# Reshaping a nanobody against a ClpS domain

An asparagine on one of the target's helices sits at the centre of this site, where the starting nanobody surrounds it with hydrogen bonds. The target is an adaptor protein ClpS core domain-containing protein from Nitrospirota. Every structure and every change in binding described here comes from computation, with nothing measured at the bench.

Target sequence: MGPGTKTAERTRDSSYVVEPWNVILLNDEWHTFNEVILQLIKATRCSSKKASDIAWEVHTRGEAICYTGPKERCEHVAVILKEIDLGFRIERMA

Starting nanobody: QVQLVETGGGLVQPGGSLRLSCTASGFTLSSTVSTWYRQAPGKQRELVAVIVGDDGTRNYTDSVRGRFTISRDNTKNMVYLQMNSLKPEDTAVYYCNVGPTSSWGQGTQVTVSS

Modelled complex:
Amino acid sequence: MGPGTKTAERTRDSSYVVEPWNVILLNDEWHTFNEVILQLIKATRCSSKKASDIAWEVHTRGEAICYTGPKERCEHVAVILKEIDLGFRIERMA
Amino acid sequence: QVQLVETGGGLVQPGGSLRLSCTASGFTLSSTVSTWYRQAPGKQRELVAVIVGDDGTRNYTDSVRGRFTISRDNTKNMVYLQMNSLKPEDTAVYYCNVGPTSSWGQGTQVTVSS
Repeated sequence: MGPGTKTAERTRDSSYVVEPWNVILLNDEWHTFNEVILQLIKATRCSSKKASDIAWEVHTRGEAICYTGPKERCEHVAVILKEIDLGFRIERMA
Repeated sequence: QVQLVETGGGLVQPGGSLRLSCTASGFTLSSTVSTWYRQAPGKQRELVAVIVGDDGTRNYTDSVRGRFTISRDNTKNMVYLQMNSLKPEDTAVYYCNVGPTSSWGQGTQVTVSS
């Protein structure tokens, strides 16, 4: 956070451990296209265009990455997707 | 109370045009998502077109791209589907959907036949 304490120490380095993870949204036949788009915006705070593109990719290809980031944030995204029972998986990127 | 009413369907010859309308109460169209679906007899309901948010991002299924245009009038709270160059395979009941509702209107029948 604020590194203004000592010359050698770096509190910002605690966020350096980045093992990026993907949240992969899965297609289903239970949700309307509207529900998926609106929930993606809620979960990831992406633009309307990004949410529409992801939802369309899920529709046409069966699945799509909807979020990439630290594991904790992926888990938070997943909690929000679960609010309306959307299907997903979380995978380590590499 | 959310109500969806589709109108504007009818019988038309191949190559003709129709404009469908959807009246949506209980939503602000510029802050939500609106879609058109269609369902032919014996088939599953399929996605046709979407319009999203304030910027009006639009997308279409491949079979209608270039022929159909989704639009909306935020002051009248109406969603439209302009259908040009209609083909027999466009024959279906057309439904709009607005916001996160899982409820459907009665739809409007479009029949494209010689």

Numbering runs sequentially along each chain and follows no antibody scheme. The central asparagine is target N34, flanked by helical F33, I37 and L38, with T32 in the preceding loop. A second helical stretch supplies target S48, K49, S52, W56 and H59. Each trial mutates the incumbent, the best design so far, and is compared with it.

## Trial 1: S to N at position 31, S to A at position 34, G to P at position 53

In binder CDR1, S31 makes no lasting contact and S34 grazes target N34. G53 in CDR2 just reaches target S48. The variant is predicted to be better able to bind, and becomes the incumbent.

Binder P53 now rests against target S48, while V52 leaves target I37. N31 and A34 add no contacts. Proline may steady CDR2 by restricting its backbone, but the three mutations share the credit.

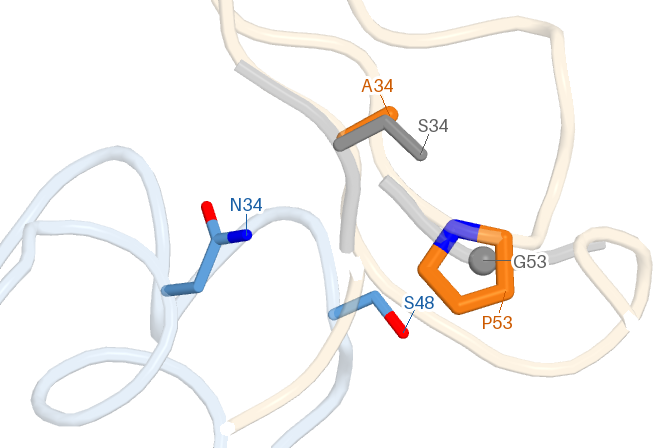
G to P at position 53 and S to A at position 34 near target N34 and S48, with old side chains gray, new ones orange and target residues blue. Dashes in these pictures mark polar contacts in a single prediction; the text goes by what most predictions agree on, which may be fewer bonds.

## Trial 2: T to V at position 35, N to I at position 97, G to Y at position 99

Binder T35 in CDR1 and N97 and G99 in CDR3 all hydrogen-bond to target N34, and T35 also touches target F33. Under these mutations, predicted affinity falls sharply, so the incumbent stays.

All three positions lose their hydrogen bonds. Y99 spreads across target I37, L38, I41 and S48, and binder V33 leaves target N34 and L38. The added nonpolar contact apparently cannot repay the disruption around the asparagine.

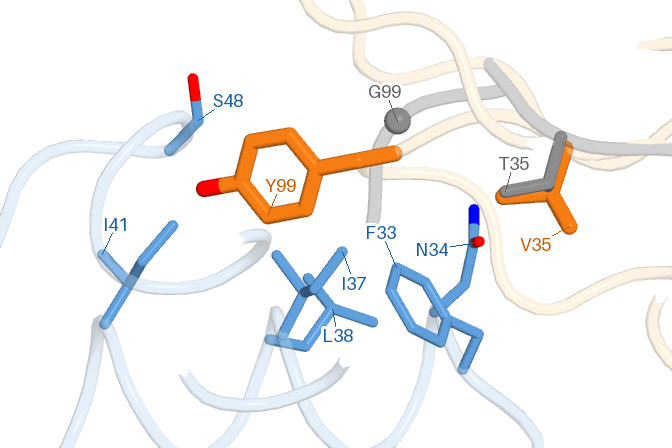
G to Y at position 99 and T to V at position 35 near target F33, N34, I37, L38, I41 and S48, with the old binder overlaid on the new pose.

## Trial 3: N to Q at position 97

Binder N97 bonds to target N34 through both backbone and side chain. Lengthening it by one carbon appears neutral for modelled binding, and the incumbent is kept.

Q97 retains only the backbone bond, which suggests that the side-chain bond contributes little.

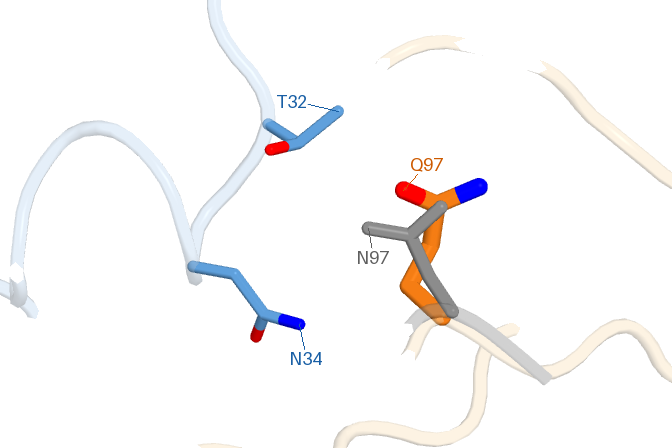
N to Q at position 97 beside target T32 and N34.

## Trial 4: T to P at position 35, P to F at position 100, S to F at position 102

Binder T35 contacts target F33 and N34. In CDR3, P100 lies against target L38 and S102 brushes target E35. The computed outcome is strongly negative for binding, and the variant is dropped.

The complex cannot be modelled reliably, so its contacts are unknown. Proline removes a hydroxyl and may distort the backbone at position 35, while two phenylalanines could crowd CDR3.

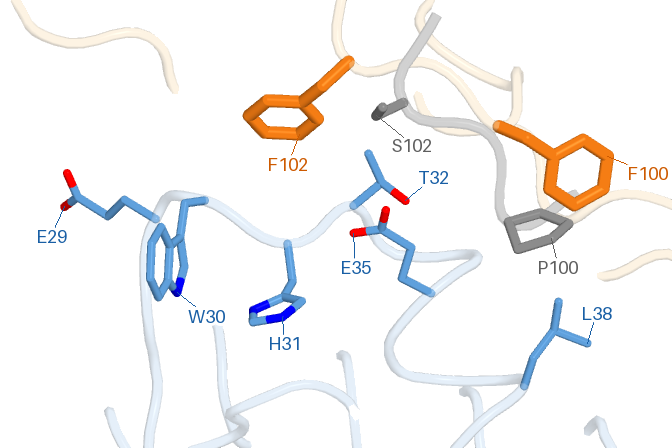
P to F at position 100 and S to F at position 102, with target E29, W30, H31, T32, E35 and L38.

## Trial 5: N to L at position 97

Binder N97, with its backbone and side-chain bonds to target N34, gives way to a nonpolar residue of similar size. Predicted affinity improves, and L97 is carried forward.

Leucine keeps the backbone bond and settles against target T32, although binder V33 loses its bond to target N34 and its contact with target I37. Covering the threonine probably pays more than the amide's hydrogen bond, which has to compete with water.

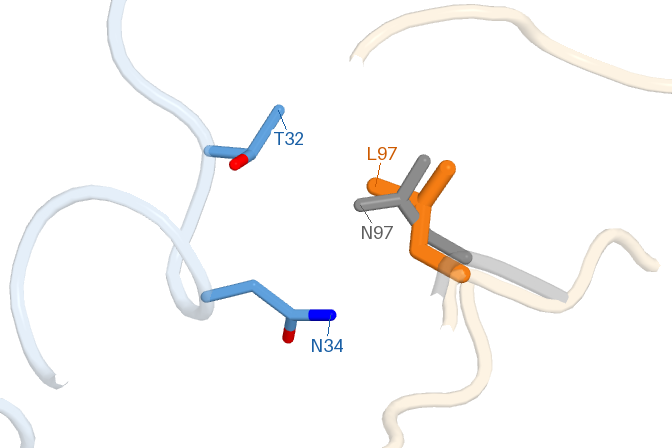
N to L at position 97 beside target T32 and N34.

## Trial 6: D to G at position 55, L to S at position 97, P to F at position 100

Binder D55 in CDR2 skims target K49, L97 covers target T32, and P100 meets target L38. The variant is predicted to be much less able to bind, and the incumbent stands.

S97 restores a side-chain bond to target N34 but abandons T32, and F100 touches target E35 and L38. G55 makes no contact, and its neighbour D54 loses hydrogen bonds to target S48. Either loop could account for the decline.

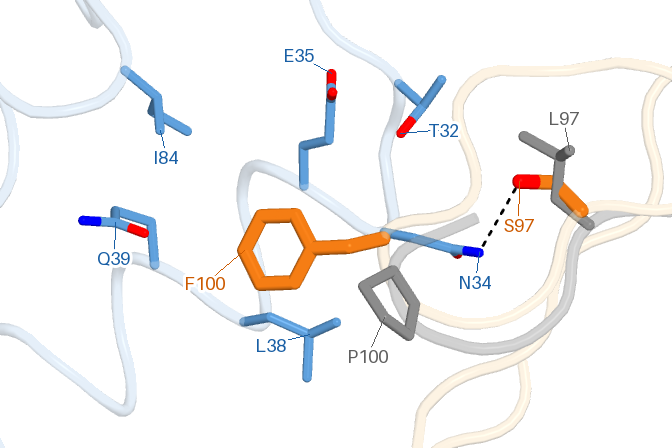
P to F at position 100 and L to S at position 97, with target T32, N34, E35, L38, Q39 and I84.

## Trial 7: N to K at position 59, L to Y at position 97, G to S at position 99

Binder N59 in CDR2 leans on target W56. L97 touches target T32, and both it and G99 make backbone bonds to target N34. With these mutations, expected affinity drops steeply, and none is kept.

K59 gains a salt bridge to target D53, but Y97 and S99 touch target N34 without their backbone bonds. Larger side chains may push CDR3 out of position, at a cost the salt bridge does not offset.

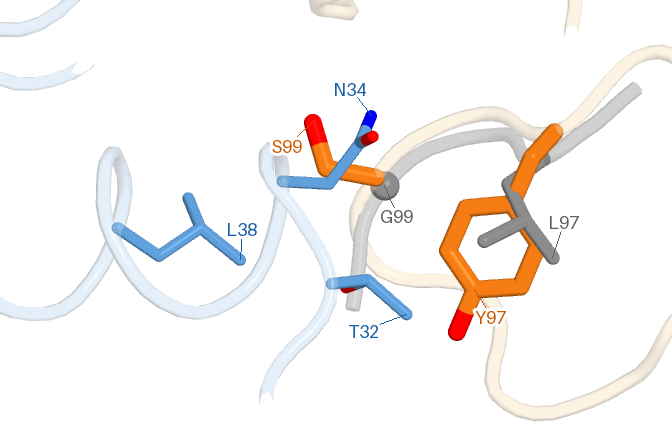
L to Y at position 97 and G to S at position 99 near target T32, N34 and L38.

## Trial 8: L to I at position 29, T to G at position 57, R to T at position 58

Binder T57 in CDR2 touches target K49, whereas neighbouring R58 and L29 in CDR1 have no persistent contacts. Together, the mutations appear to boost modelled binding, and this variant becomes the incumbent.

None of the new residues holds a contact, but binder V33 regains target I37 and V52 reaches target S52. The benefit may be indirect, arising from how the loops settle, and cannot be assigned to one mutation.

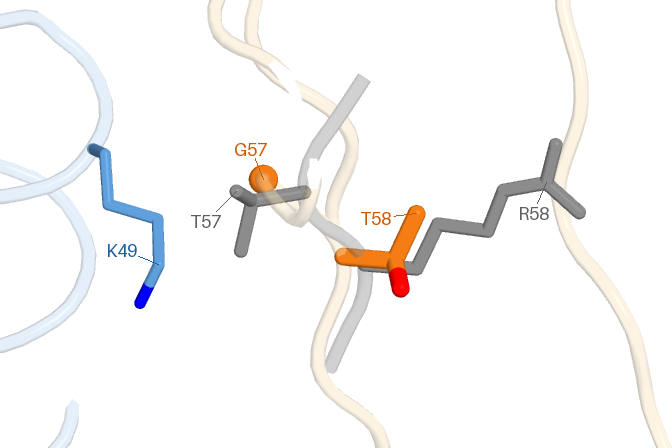
T to G at position 57 and R to T at position 58 near target K49.

## Trial 9: V to I at position 50, P to L at position 53, D to E at position 54

In binder CDR2, V50 sits against target F33 and W56, and P53 now only grazes target S48. D54 hydrogen-bonds to target S47, S48 and the backbone of K49. Against the incumbent, the computed result is heavily negative for binding, so the variant is set aside.

I50 trades target W56 for I37, while L53 and E54 lose touch altogether. The vanished polar network is a plausible cause, since a short aspartate suits serine hydroxyls and exposed backbone near the start of a helix.

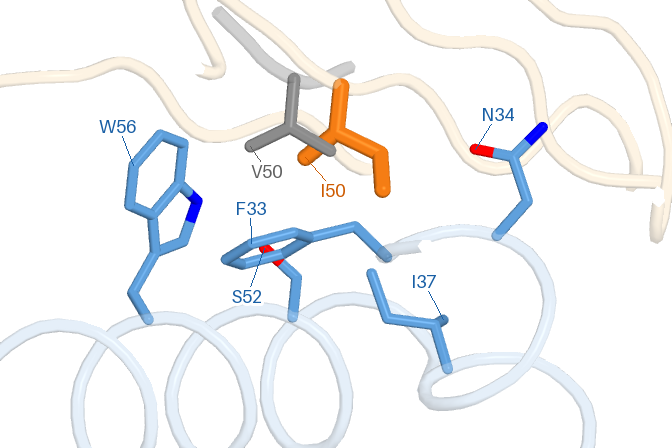
V to I at position 50 among target F33, N34, I37, S52 and W56.

## Trial 10: A to L at position 34, V to H at position 52, V to S at position 98

Binder A34 in CDR1 and V98 in CDR3 lie at the fringe of target N34. V52 in CDR2 nestles among target I37, S48 and S52. Predicted affinity worsens greatly, and the incumbent is unchanged.

H52 bonds to target S52 and shifts toward F33 and W56, while L34 and S98 gain nothing. Binder V33 loses target N34 and L38, and D54 loses a bond to target S48. The bulkier residues may force a poorer overall fit.

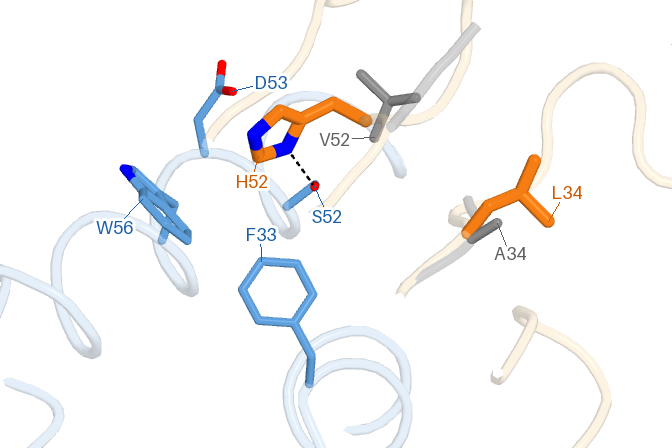
V to H at position 52 and A to L at position 34 near target F33, S52, D53 and W56, with the old binder overlaid on the new pose.

## Trial 11: L to Y at position 97

Binder L97 covers target T32 and bonds to target N34 through its backbone. The tyrosine variant is predicted to be far less able to bind, so leucine stays.

Y97 preserves both interactions and presses on target N34 as well, so the contacts do not explain the loss. The ring may be too large, or its hydroxyl poorly accommodated. Either way, this mutation alone could account for the decline in trial 7.

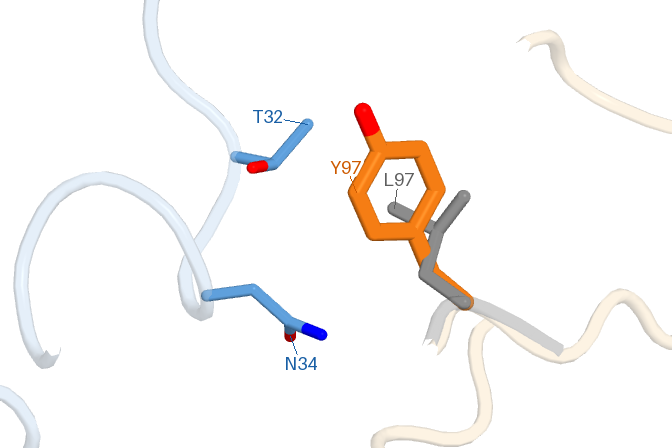
L to Y at position 97 beside target T32 and N34.

## Trial 12: D to E at position 54, G to K at position 99, P to A at position 100

Binder D54 bonds to target S47, S48 and K49, G99 bonds to target N34, and P100 touches target L38. Under these mutations, modelled affinity goes down, and the incumbent holds.

E54 keeps much of the network but loses target S47. K99 retains the backbone bond, and A100 swaps target L38 for E35. The longer acid and the lost proline contact may each loosen the fit.

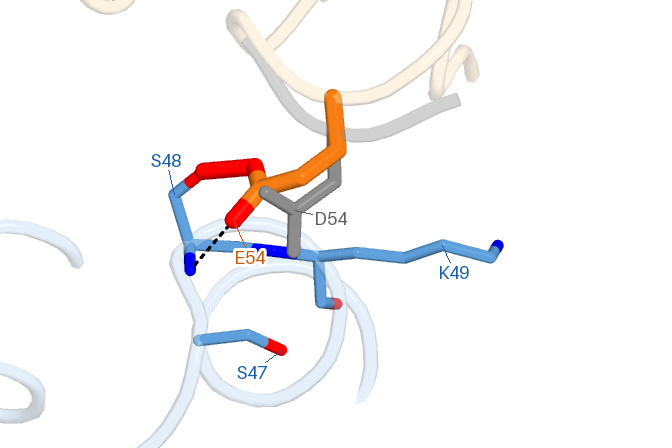
D to E at position 54 beside target S47, S48 and K49.

## Trial 13: V to I at position 50, D to S at position 54, N to D at position 59

Binder V50 touches target F33 and W56, N59 also meets target W56, and D54 grips target S47 through K49. This combination appears to compromise predicted binding severely and is discarded.

No trustworthy placement of the binder emerges, so explanations are tentative. Serine may be unable to replace aspartate's bonds, and D59 could repel target D53.

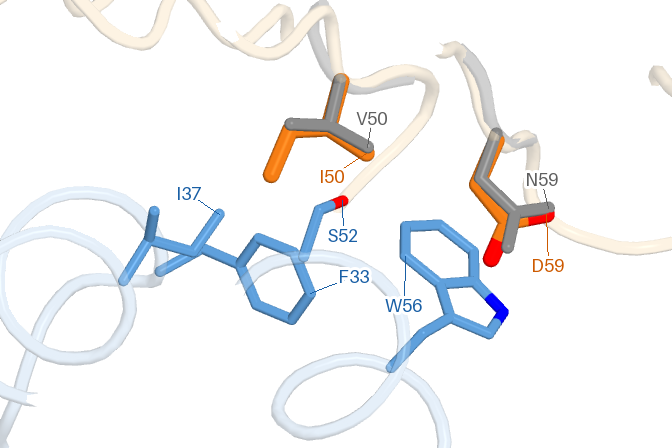
V to I at position 50 and N to D at position 59 near target F33, I37, S52 and W56, with the variant overlaid on the earlier design's pose.

## Trial 14: V to F at position 33, L to M at position 97, G to S at position 99

Binder V33 in CDR1 fits against target N34, I37 and L38. L97 covers target T32 and, like G99, makes a backbone bond to target N34. The computed effect on binding is markedly negative, and the incumbent remains.

F33 on the binder reaches target I41 and S48 and gains a backbone bond to target N34. However, binder positions 35, 97 and 99 all lose their bonds to that asparagine. The added bulk may pry the central contacts apart.

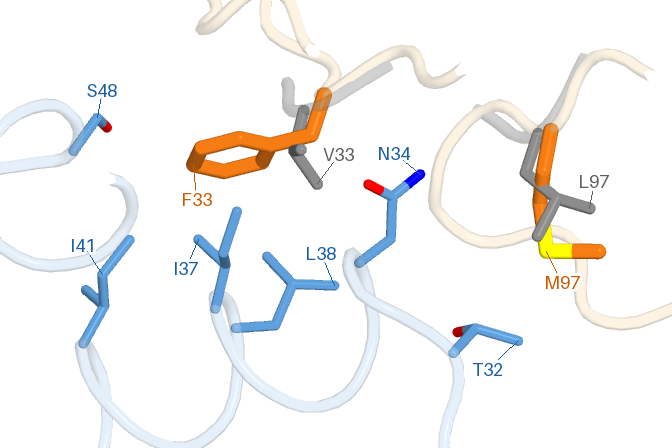
V to F at position 33 and L to M at position 97, with target T32, N34, I37, L38, I41 and S48.

## Trial 15: V to T at position 33, T to N at position 35, V to T at position 52

Binder V33 and V52 share target I37, with V33 also touching target N34 and L38, and V52 touching target S48 and S52. Binder T35 contacts target F33 and bonds to N34. Expected affinity worsens substantially, and the mutations are not kept.

N35 preserves its predecessor's interactions, but T33 loses target L38 and T52 loses target I37 and S52. Threonine matches valine's shape, so its hydroxyl probably suits this largely nonpolar patch poorly.

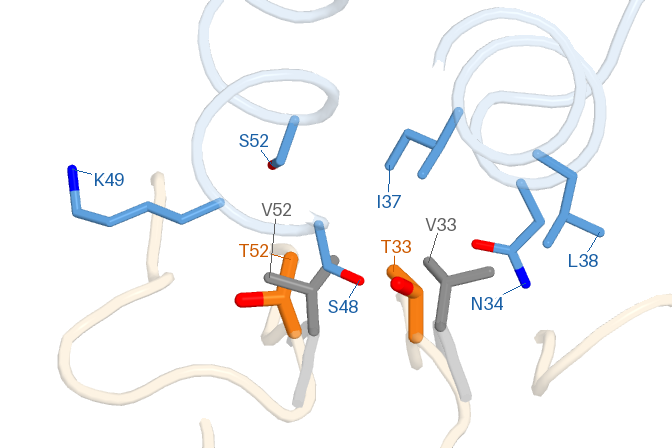
V to T at positions 52 and 33, with target N34, I37, L38, S48, K49 and S52.

## Trial 16: V to I at position 33, G to A at position 56, S to T at position 102

Binder V33 meets target N34, I37 and L38. G56 in CDR2 and S102 in CDR3 lightly touch target K49 and E35, respectively. The variant is predicted to be less able to bind, leaving the incumbent in place.

T102 sits closer against target E35, but I33 loses target N34 and A56 makes no contact. Binder V52, D54 and P100 also shed interactions. Even small additions of bulk may unsettle this close fit.

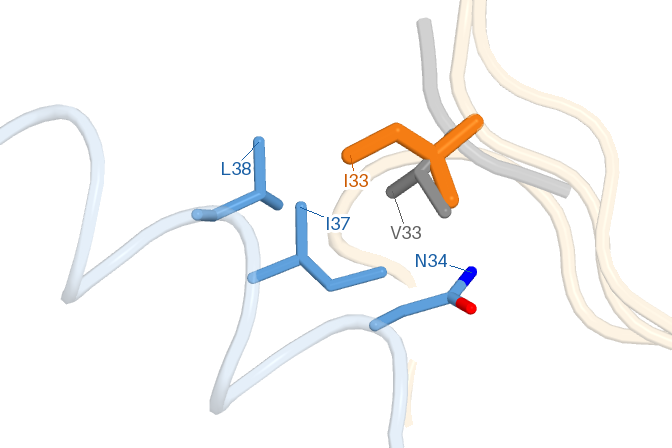
V to I at position 33 beside target N34, I37 and L38.

## The final design

The best design is the one from trial 8, which also carries the mutations of trials 1 and 5. It is predicted to bind far better than the starting nanobody, and its interface is modelled with confidence.

Final nanobody: QVQLVETGGGLVQPGGSLRLSCTASGFTISNTVATWYRQAPGKQRELVAVIVPDDGGTNYTDSVRGRFTISRDNTKNMVYLQMNSLKPEDTAVYYCLVGPTSSWGQGTQVTVSS

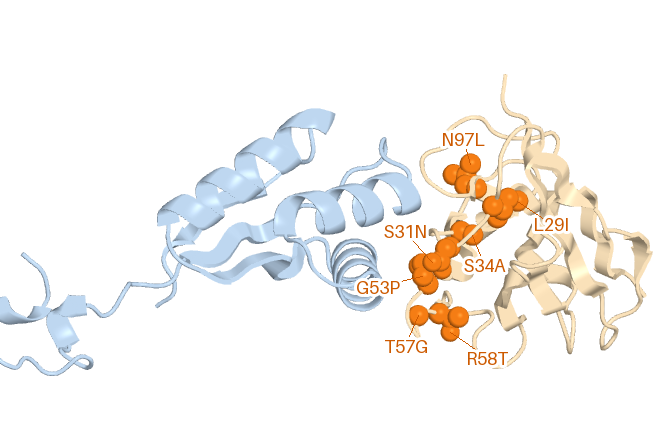
The final complex, with the target pale blue, the binder pale orange and side chains that differ from the start as orange spheres.

## What this target wants from a binder

The predictions favor keeping target N34 hydrogen-bonded to binder T35 and the backbones of positions 97 and 99. Position 97 has the clearest evidence, from single mutations: leucine beside target T32 outranks asparagine, glutamine matches asparagine, and tyrosine falls far below leucine.

The other preferences are less certain because they rest on grouped mutations. The predictions favor compact nonpolar side chains at binder V33, V50, V52 and P100, which between them cover target F33, I37, L38 and W56. They also favor glycine at position 99 and aspartate at position 54, facing target S47 through K49. Binder N59 adds contact with target W56. Framework Y37 bonds to the backbone of target F33, and framework L47 meets target F33, W56 and H59, though neither is tested by mutation.

The predictions argue against aromatic bulk at binder positions 33, 97, 99 and 100, polar replacements for the contacting valines, and gaining new contacts at the expense of the backbone bonds to target N34.